User: The target is a DUF1491 domain-containing protein from Alphaproteobacteria, possibly a single domain of it.

Target sequence: MLHELKTEIWVGALIARAQIAGASAYVVKKGDLDVGSVIVKTASLNCPAELLVPSRNMSGDVIFVRFEPNQRLDGSVERSREFAIDQYIQKRIAQDRDLWVVEIEDKHGRNFLIEPVE

Starting nanobody, numbered sequentially rather than by an antibody scheme: QVQLAESGGGLVQPGGSLRLSCSASGGSFSIDLMGWYRQAPGKQRELVASIINVWGITTNYADSVKGRFTISRDNVEKRVYLEMNNLKPEDTAVYYCNAEVRARDYWGQGTQVTVSS

Predicted complex (target, then binder):
Amino acid sequence: MLHELKTEIWVGALIARAQIAGASAYVVKKGDLDVGSVIVKTASLNCPAELLVPSRNMSGDVIFVRFEPNQRLDGSVERSREFAIDQYIQKRIAQDRDLWVVEIEDKHGRNFLIEPVE
Amino acid sequence: QVQLAESGGGLVQPGGSLRLSCSASGGSFSIDLMGWYRQAPGKQRELVASIINVWGITTNYADSVKGRFTISRDNVEKRVYLEMNNLKPEDTAVYYCNAEVRARDYWGQGTQVTVSS
């Protein structure tokens, strides 16, 4: 079951929405133009890093979920969280040659996704 | 709690074939990624093959198994298969099923594959 847009077009629309709102957005890793999945990292000096990972709900619709590290570390959540996010990204790049990785830097921590985030 | 169960391992001669199966249970969920890893004695666990079914269907294979192994997924989305053909002694390992549900990893207990004369 496919989403409605080719991945390249979907990514372009995401980046455009971010740029219009004054955020910085760019492709960290380009994937398959048509059917590649996209993971989205948000980060800024003022907001903890987040990773949005595509999934499907029980109805088959594309949603995004927030990546949650498996463990809480003593000390700062931001320190261990961004490291865990980056490690997850590297794992997914190795597992999925068609994967896109997009990074968004927004002072308010927005991700600009139009799909539900759960 | 997602639970994964592998089956289909065993002893086979070089050049032979095996089909591994992995079933997922433990509630109502959509599985975004399923894959097979293997670990030989004294070596690190390595990716063998993966299948992703979120945006579209995407498969990936380790270079060492391309053309010999095929990963596929059951139409009901809760079972994955690894068809292994032209098996070689270096394919000997414990094979583990992996699944990702809502960005969380789950692992099976492993099934032994031994390729020997």

Where is the site?

Advisor: It spans the target's strand residues V53 to N57, the helix bearing Y88, K91, R92 and Q95, and nearby loops. Nothing here is measured: all structures and binding effects are computed. Each trial is compared with the baseline, the best design so far.

User: Binder S30 lies against target R56, E100 hydrogen-bonds to target Y88, and D105 pairs with target K91. Is S30G/E100Y/D105G stronger or weaker?

Advisor: Far weaker, by prediction. No reliable pose emerges, so the lost salt bridge is only one suspect.

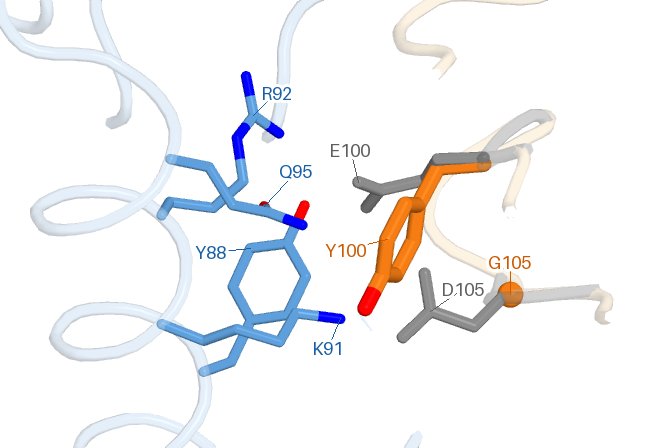
E100Y/D105G overlaid on the earlier pose near target Y88 and K91, with old side chains gray, new ones orange and target residues blue. Only one of the repeated predictions is pictured each time, with dashes for its possible hydrogen bonds; the text follows the consensus of the predictions, so the two can differ.

User: Binder D32 hydrogen-bonds to target S55, and I52 touches target D96. Suppose D32E/I52G is introduced?

Advisor: Predicted binding weakens. Glutamate keeps the hydrogen bond, but glycine makes no lasting contact, suggesting that position 52 needs a side chain.

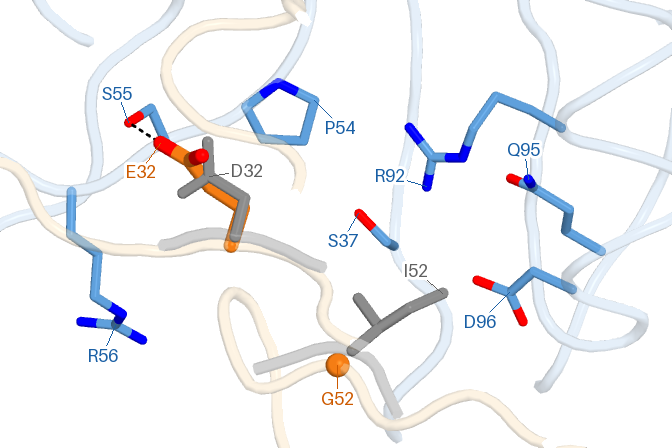
D32E/I52G near target S55 and D96.

User: In CDR2, W55 rests on target W10, G36 to V38, P54 and F64. Is W55M better or worse?

Advisor: Neither; predicted binding stays comparable. Methionine keeps target G36 and S37 and reaches L2 and V62, perhaps compensating through its flexibility.

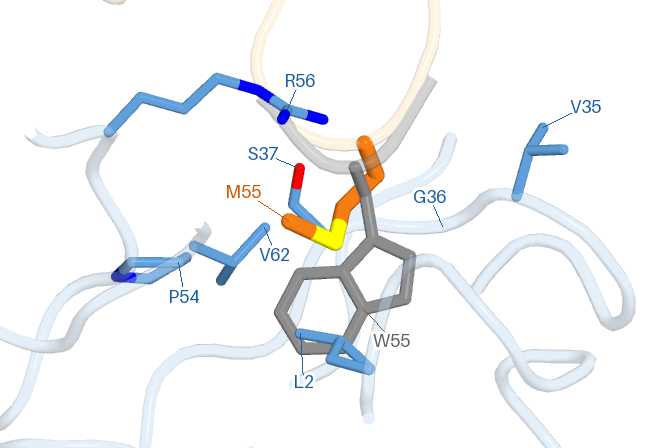
W55M among target L2, G36, S37 and V62.

User: Binder L33 touches target Q95, while R102 lies on target V65 and pairs with E118. Tell me if L33W/R102A compromises binding.

Advisor: Yes, severely, in the prediction. The pose becomes uncertain; tryptophan's bulk or the loss of arginine could be responsible.

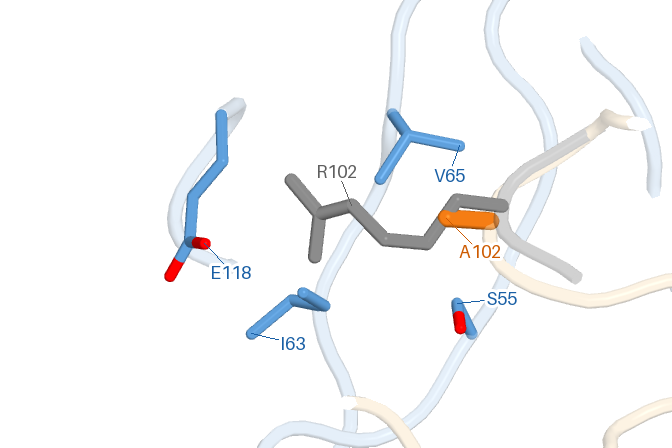
R102A near target V65 and E118.

User: Binder S30, D32 and V54 line the target's P54 to R56 stretch. Is S30L/D32L/V54F stronger or weaker?

Advisor: It is predicted to bind equivalently. L30 meets target M58, L32 covers S55 and R56, and F54 adds V62. Losing D32's hydrogen bond and some W55 packing may cancel those gains.

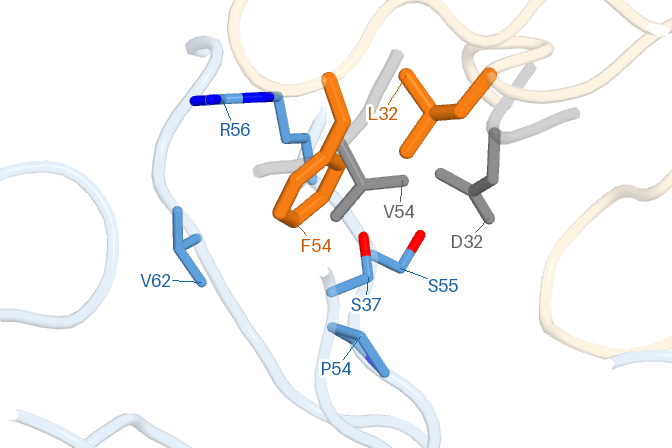
D32L/V54F beside target S55, R56 and V62.

User: What happens with I52R, where isoleucine touches target D96?

Advisor: Predicted binding improves, and I52R enters the baseline. Arginine forms a salt bridge with target D96, hydrogen-bonds to V35's backbone and lies against S37. Its reach and charge apparently outweigh repulsion from target R92.

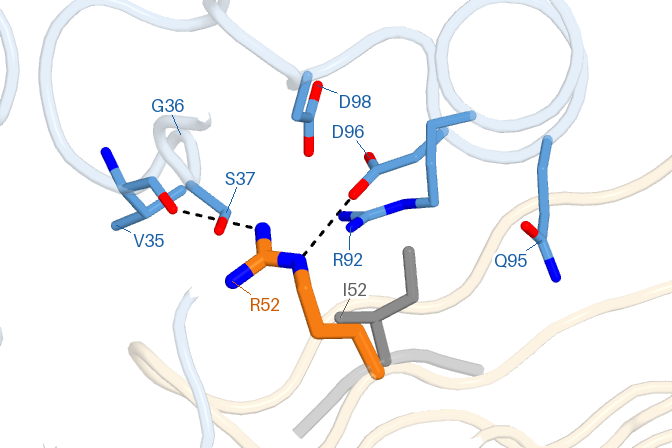
I52R among target V35, S37, R92 and D96.

User: Binder R52 now holds target D96, and N53 makes a backbone hydrogen bond with target R56. Is R52D/N53G better or worse?

Advisor: Worse, as modelled. Aspartate pairs with target R92 but sits near the like-charged D96, and glycine only grazes R56. This suggests D96 is the more useful partner, though both substitutions may contribute.

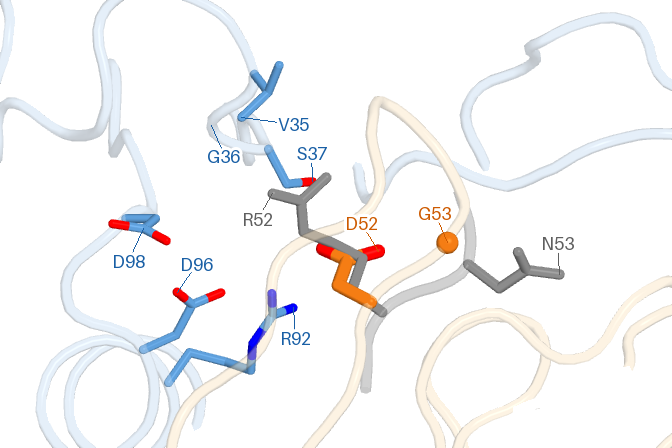
R52D/N53G near target R92 and D96.

User: In CDR1, S28 just brushes target M58. Does S28W compromise binding?

Advisor: No, predicted binding is intact. Tryptophan finds no consistent partner, so the position seems peripheral.

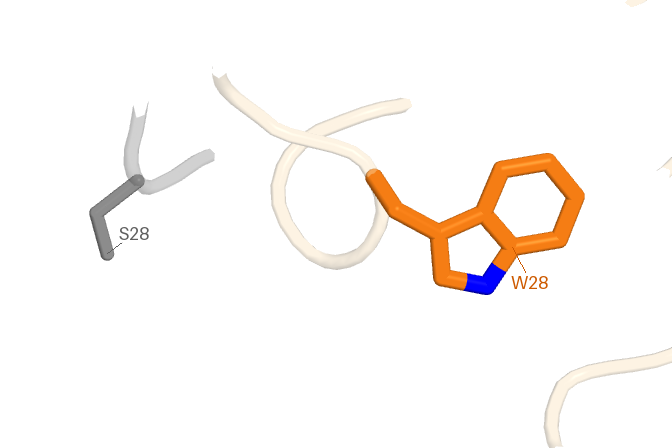
S28W, with the old binder overlaid on the new pose and no target residue near enough to draw.

User: Binder V54 touches target P54, S55 and V62, while W55 contacts target W10, V38 and F64 and hydrogen-bonds to G36's backbone. Is V54M/W55F stronger or weaker?

Advisor: Weaker, by prediction. M54 loses target V62, and F55 leaves W10, V38 and F64 and cannot donate the hydrogen bond. W55M also gives up that packing without penalty, so the cause is unclear.

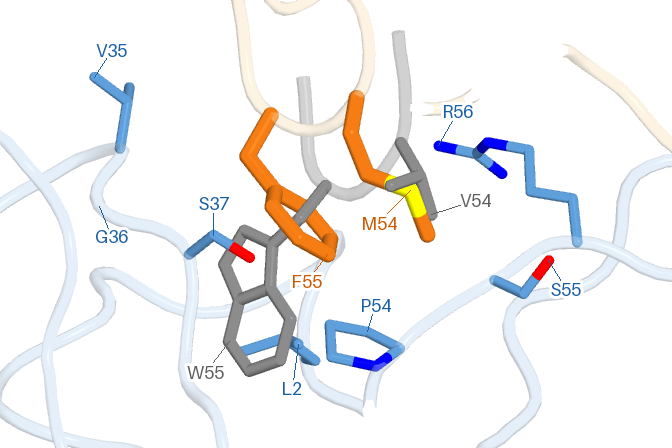
V54M/W55F near target G36, S37 and P54.

User: Binder S30 now skims target R56, with which N53 shares a backbone hydrogen bond. Suppose S30P/N53I is introduced?

Advisor: Binding is expected to improve, and both join the baseline. Proline settles against target R56 and N57, while isoleucine hardly reaches R56. That arginine gains a hydrogen bond with binder I31's backbone and a salt bridge with binder D32. CDR1 may be better seated, though neither substitution is isolated.

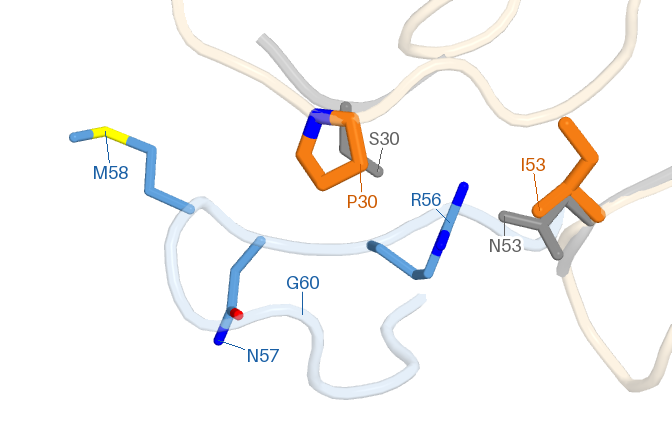
S30P/N53I beside target R56 and N57.

User: With P30 against target R56 and N57, is P30I better or worse?

Advisor: Neither, in the prediction. Isoleucine touches target R56 and M58, and binder E77 pairs with R56, while binder F29 loses its packing. Proline's rigidity seems dispensable.

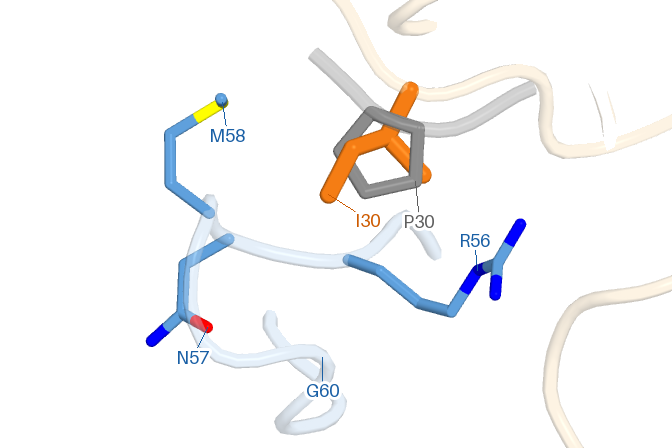
P30I near target R56, N57 and M58.

User: Binder F29 lies on target N57 and M58, L33 on target R92, and E100 bonds with target Y88 and K91. Tell me if F29Y/L33Y/E100V compromises binding.

Advisor: It doesn't; it strengthens predicted binding, and all three enter the baseline. Y29 keeps the same partners, Y33 covers target Q95 and hydrogen-bonds to D96, and V100 makes only glancing contact. Binder N98 and A103 gain hydrogen bonds to target Q95 and Y88. This network plausibly outweighs the lost glutamate, but credit cannot be divided.

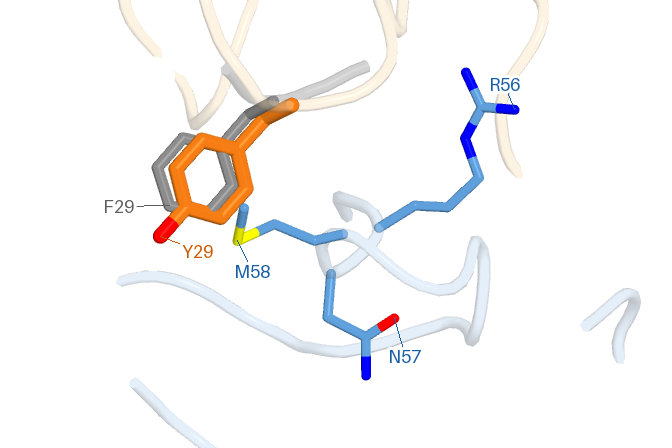
F29Y beside target N57 and M58.

User: Binder I53 grazes target R56, W55 contacts target H3, W10 and F64, and R102 pairs with target E118. Is I53E/W55S/R102Q stronger or weaker?

Advisor: Predicted binding is equivalent. E53 stays marginal, S55 touches only target L2 and S37, and Q102 hydrogen-bonds to target S55 and R56's backbone. Those bonds may offset the lost packing and salt bridge.

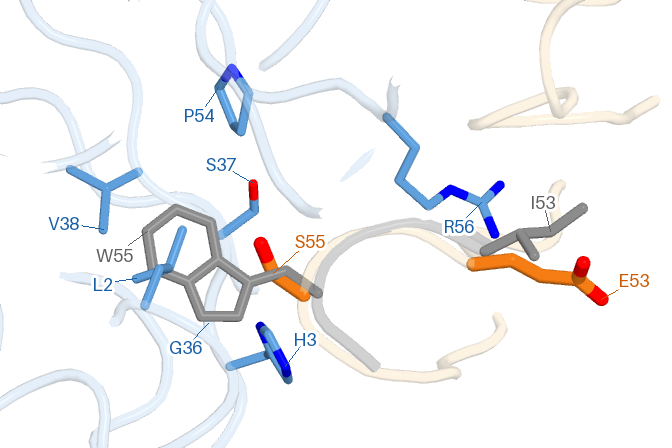
I53E/W55S near target L2, S37 and R56.

User: Binder I31's backbone bonds to target R56, and D32 engages target S55 and R56. What happens with I31V/D32Y?

Advisor: Predicted binding weakens. Valine drifts out of contact, and tyrosine turns to target S37 and P54. Releasing R56 is the likely cost.

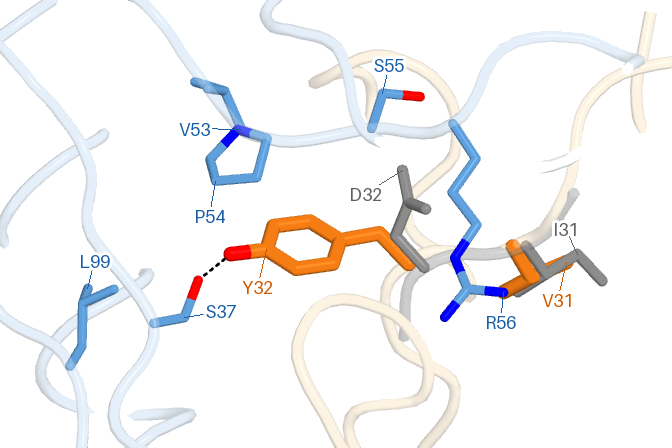
I31V/D32Y near target S37, P54 and R56.

User: Binder Y33 hydrogen-bonds to target D96, and R102 holds target V65 and E118. Is Y33M/R102G better or worse?

Advisor: Much worse, as modelled. Methionine keeps the packing without the hydrogen bond, and glycine makes only faint contacts. Since the glutamine variant holds up, position 102 may need a long polar side chain more than a charge.

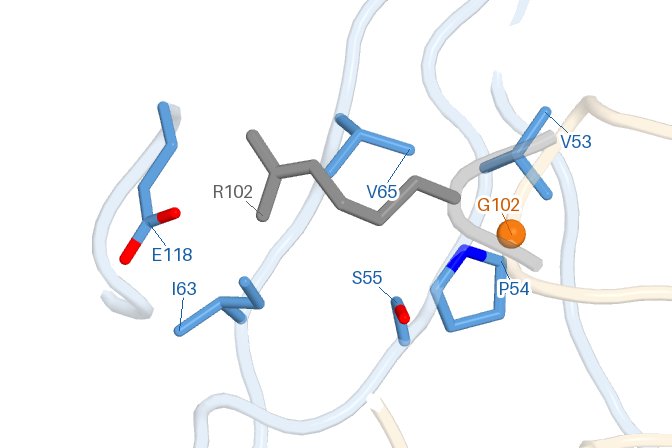
R102G near target V65 and E118.

User: Binder D32 hydrogen-bonds to target S55 and pairs with R56. Does D32W compromise binding?

Advisor: Yes, by prediction. Tryptophan rests on target P54 and S55, but both polar links vanish, as does binder I31's bond to R56. An earlier leucine variant is tolerated before the salt bridge forms, so aspartate probably matters most once it engages R56.

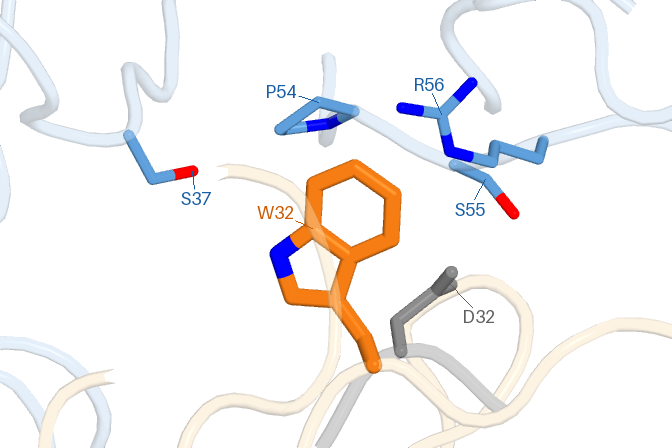
D32W beside target P54, S55 and R56.

User: Binder Y29 lies on target N57 and M58, and I31's backbone bonds to target R56. Is Y29F/I31Q stronger or weaker?

Advisor: Weaker, in the prediction. F29 disengages, Q31 touches target R56 without the backbone bond, and binder D32 loses its salt bridge. CDR1 appears to shift, though either substitution could cause that.

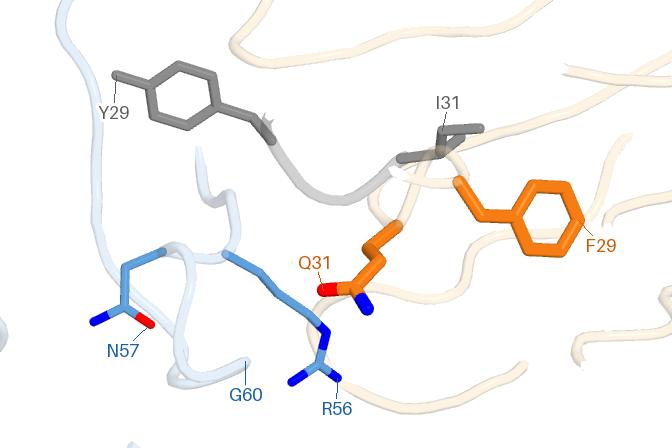
Y29F/I31Q near target R56 and N57, with the old binder overlaid on the new pose.

User: Which design is best overall?

Advisor: The one carrying F29Y/S30P/L33Y/I52R/N53I/E100V. It is predicted to bind far better than the start, with a confidently modelled interface.

Final sequence: QVQLAESGGGLVQPGGSLRLSCSASGGSYPIDYMGWYRQAPGKQRELVASIRIVWGITTNYADSVKGRFTISRDNVEKRVYLEMNNLKPEDTAVYYCNAVVRARDYWGQGTQVTVSS

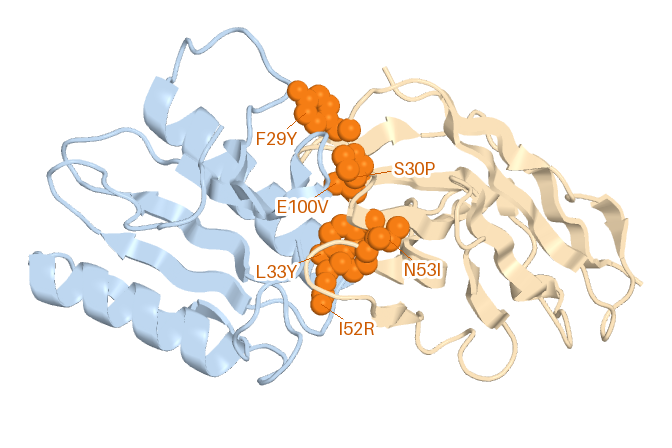
The final complex, with the target pale blue, the binder pale orange and side chains that differ from the start as orange spheres.

User: What does this target want from a binder?

Advisor: The predictions favor polar anchors supported by packing. Target D96 suits a long cation at binder position 52, the only gain traced to a single substitution, alongside a hydrogen-bonding tyrosine at 33. Target R56 suits aspartate at 32 and the backbone of I31, with Y29 and P30 packed alongside. Binder S50, N60 and N98 hydrogen-bond to target Q95, D105 pairs with target K91 and R92, and position 102 seems to prefer a long polar residue.

Binder positions 28, 30 and 55 tolerate some variety. The predictions disfavor aromatics at 32 and, with less certainty because other substitutions accompany them, glycine or aspartate at 52, glycine or alanine at 102, and replacing I31.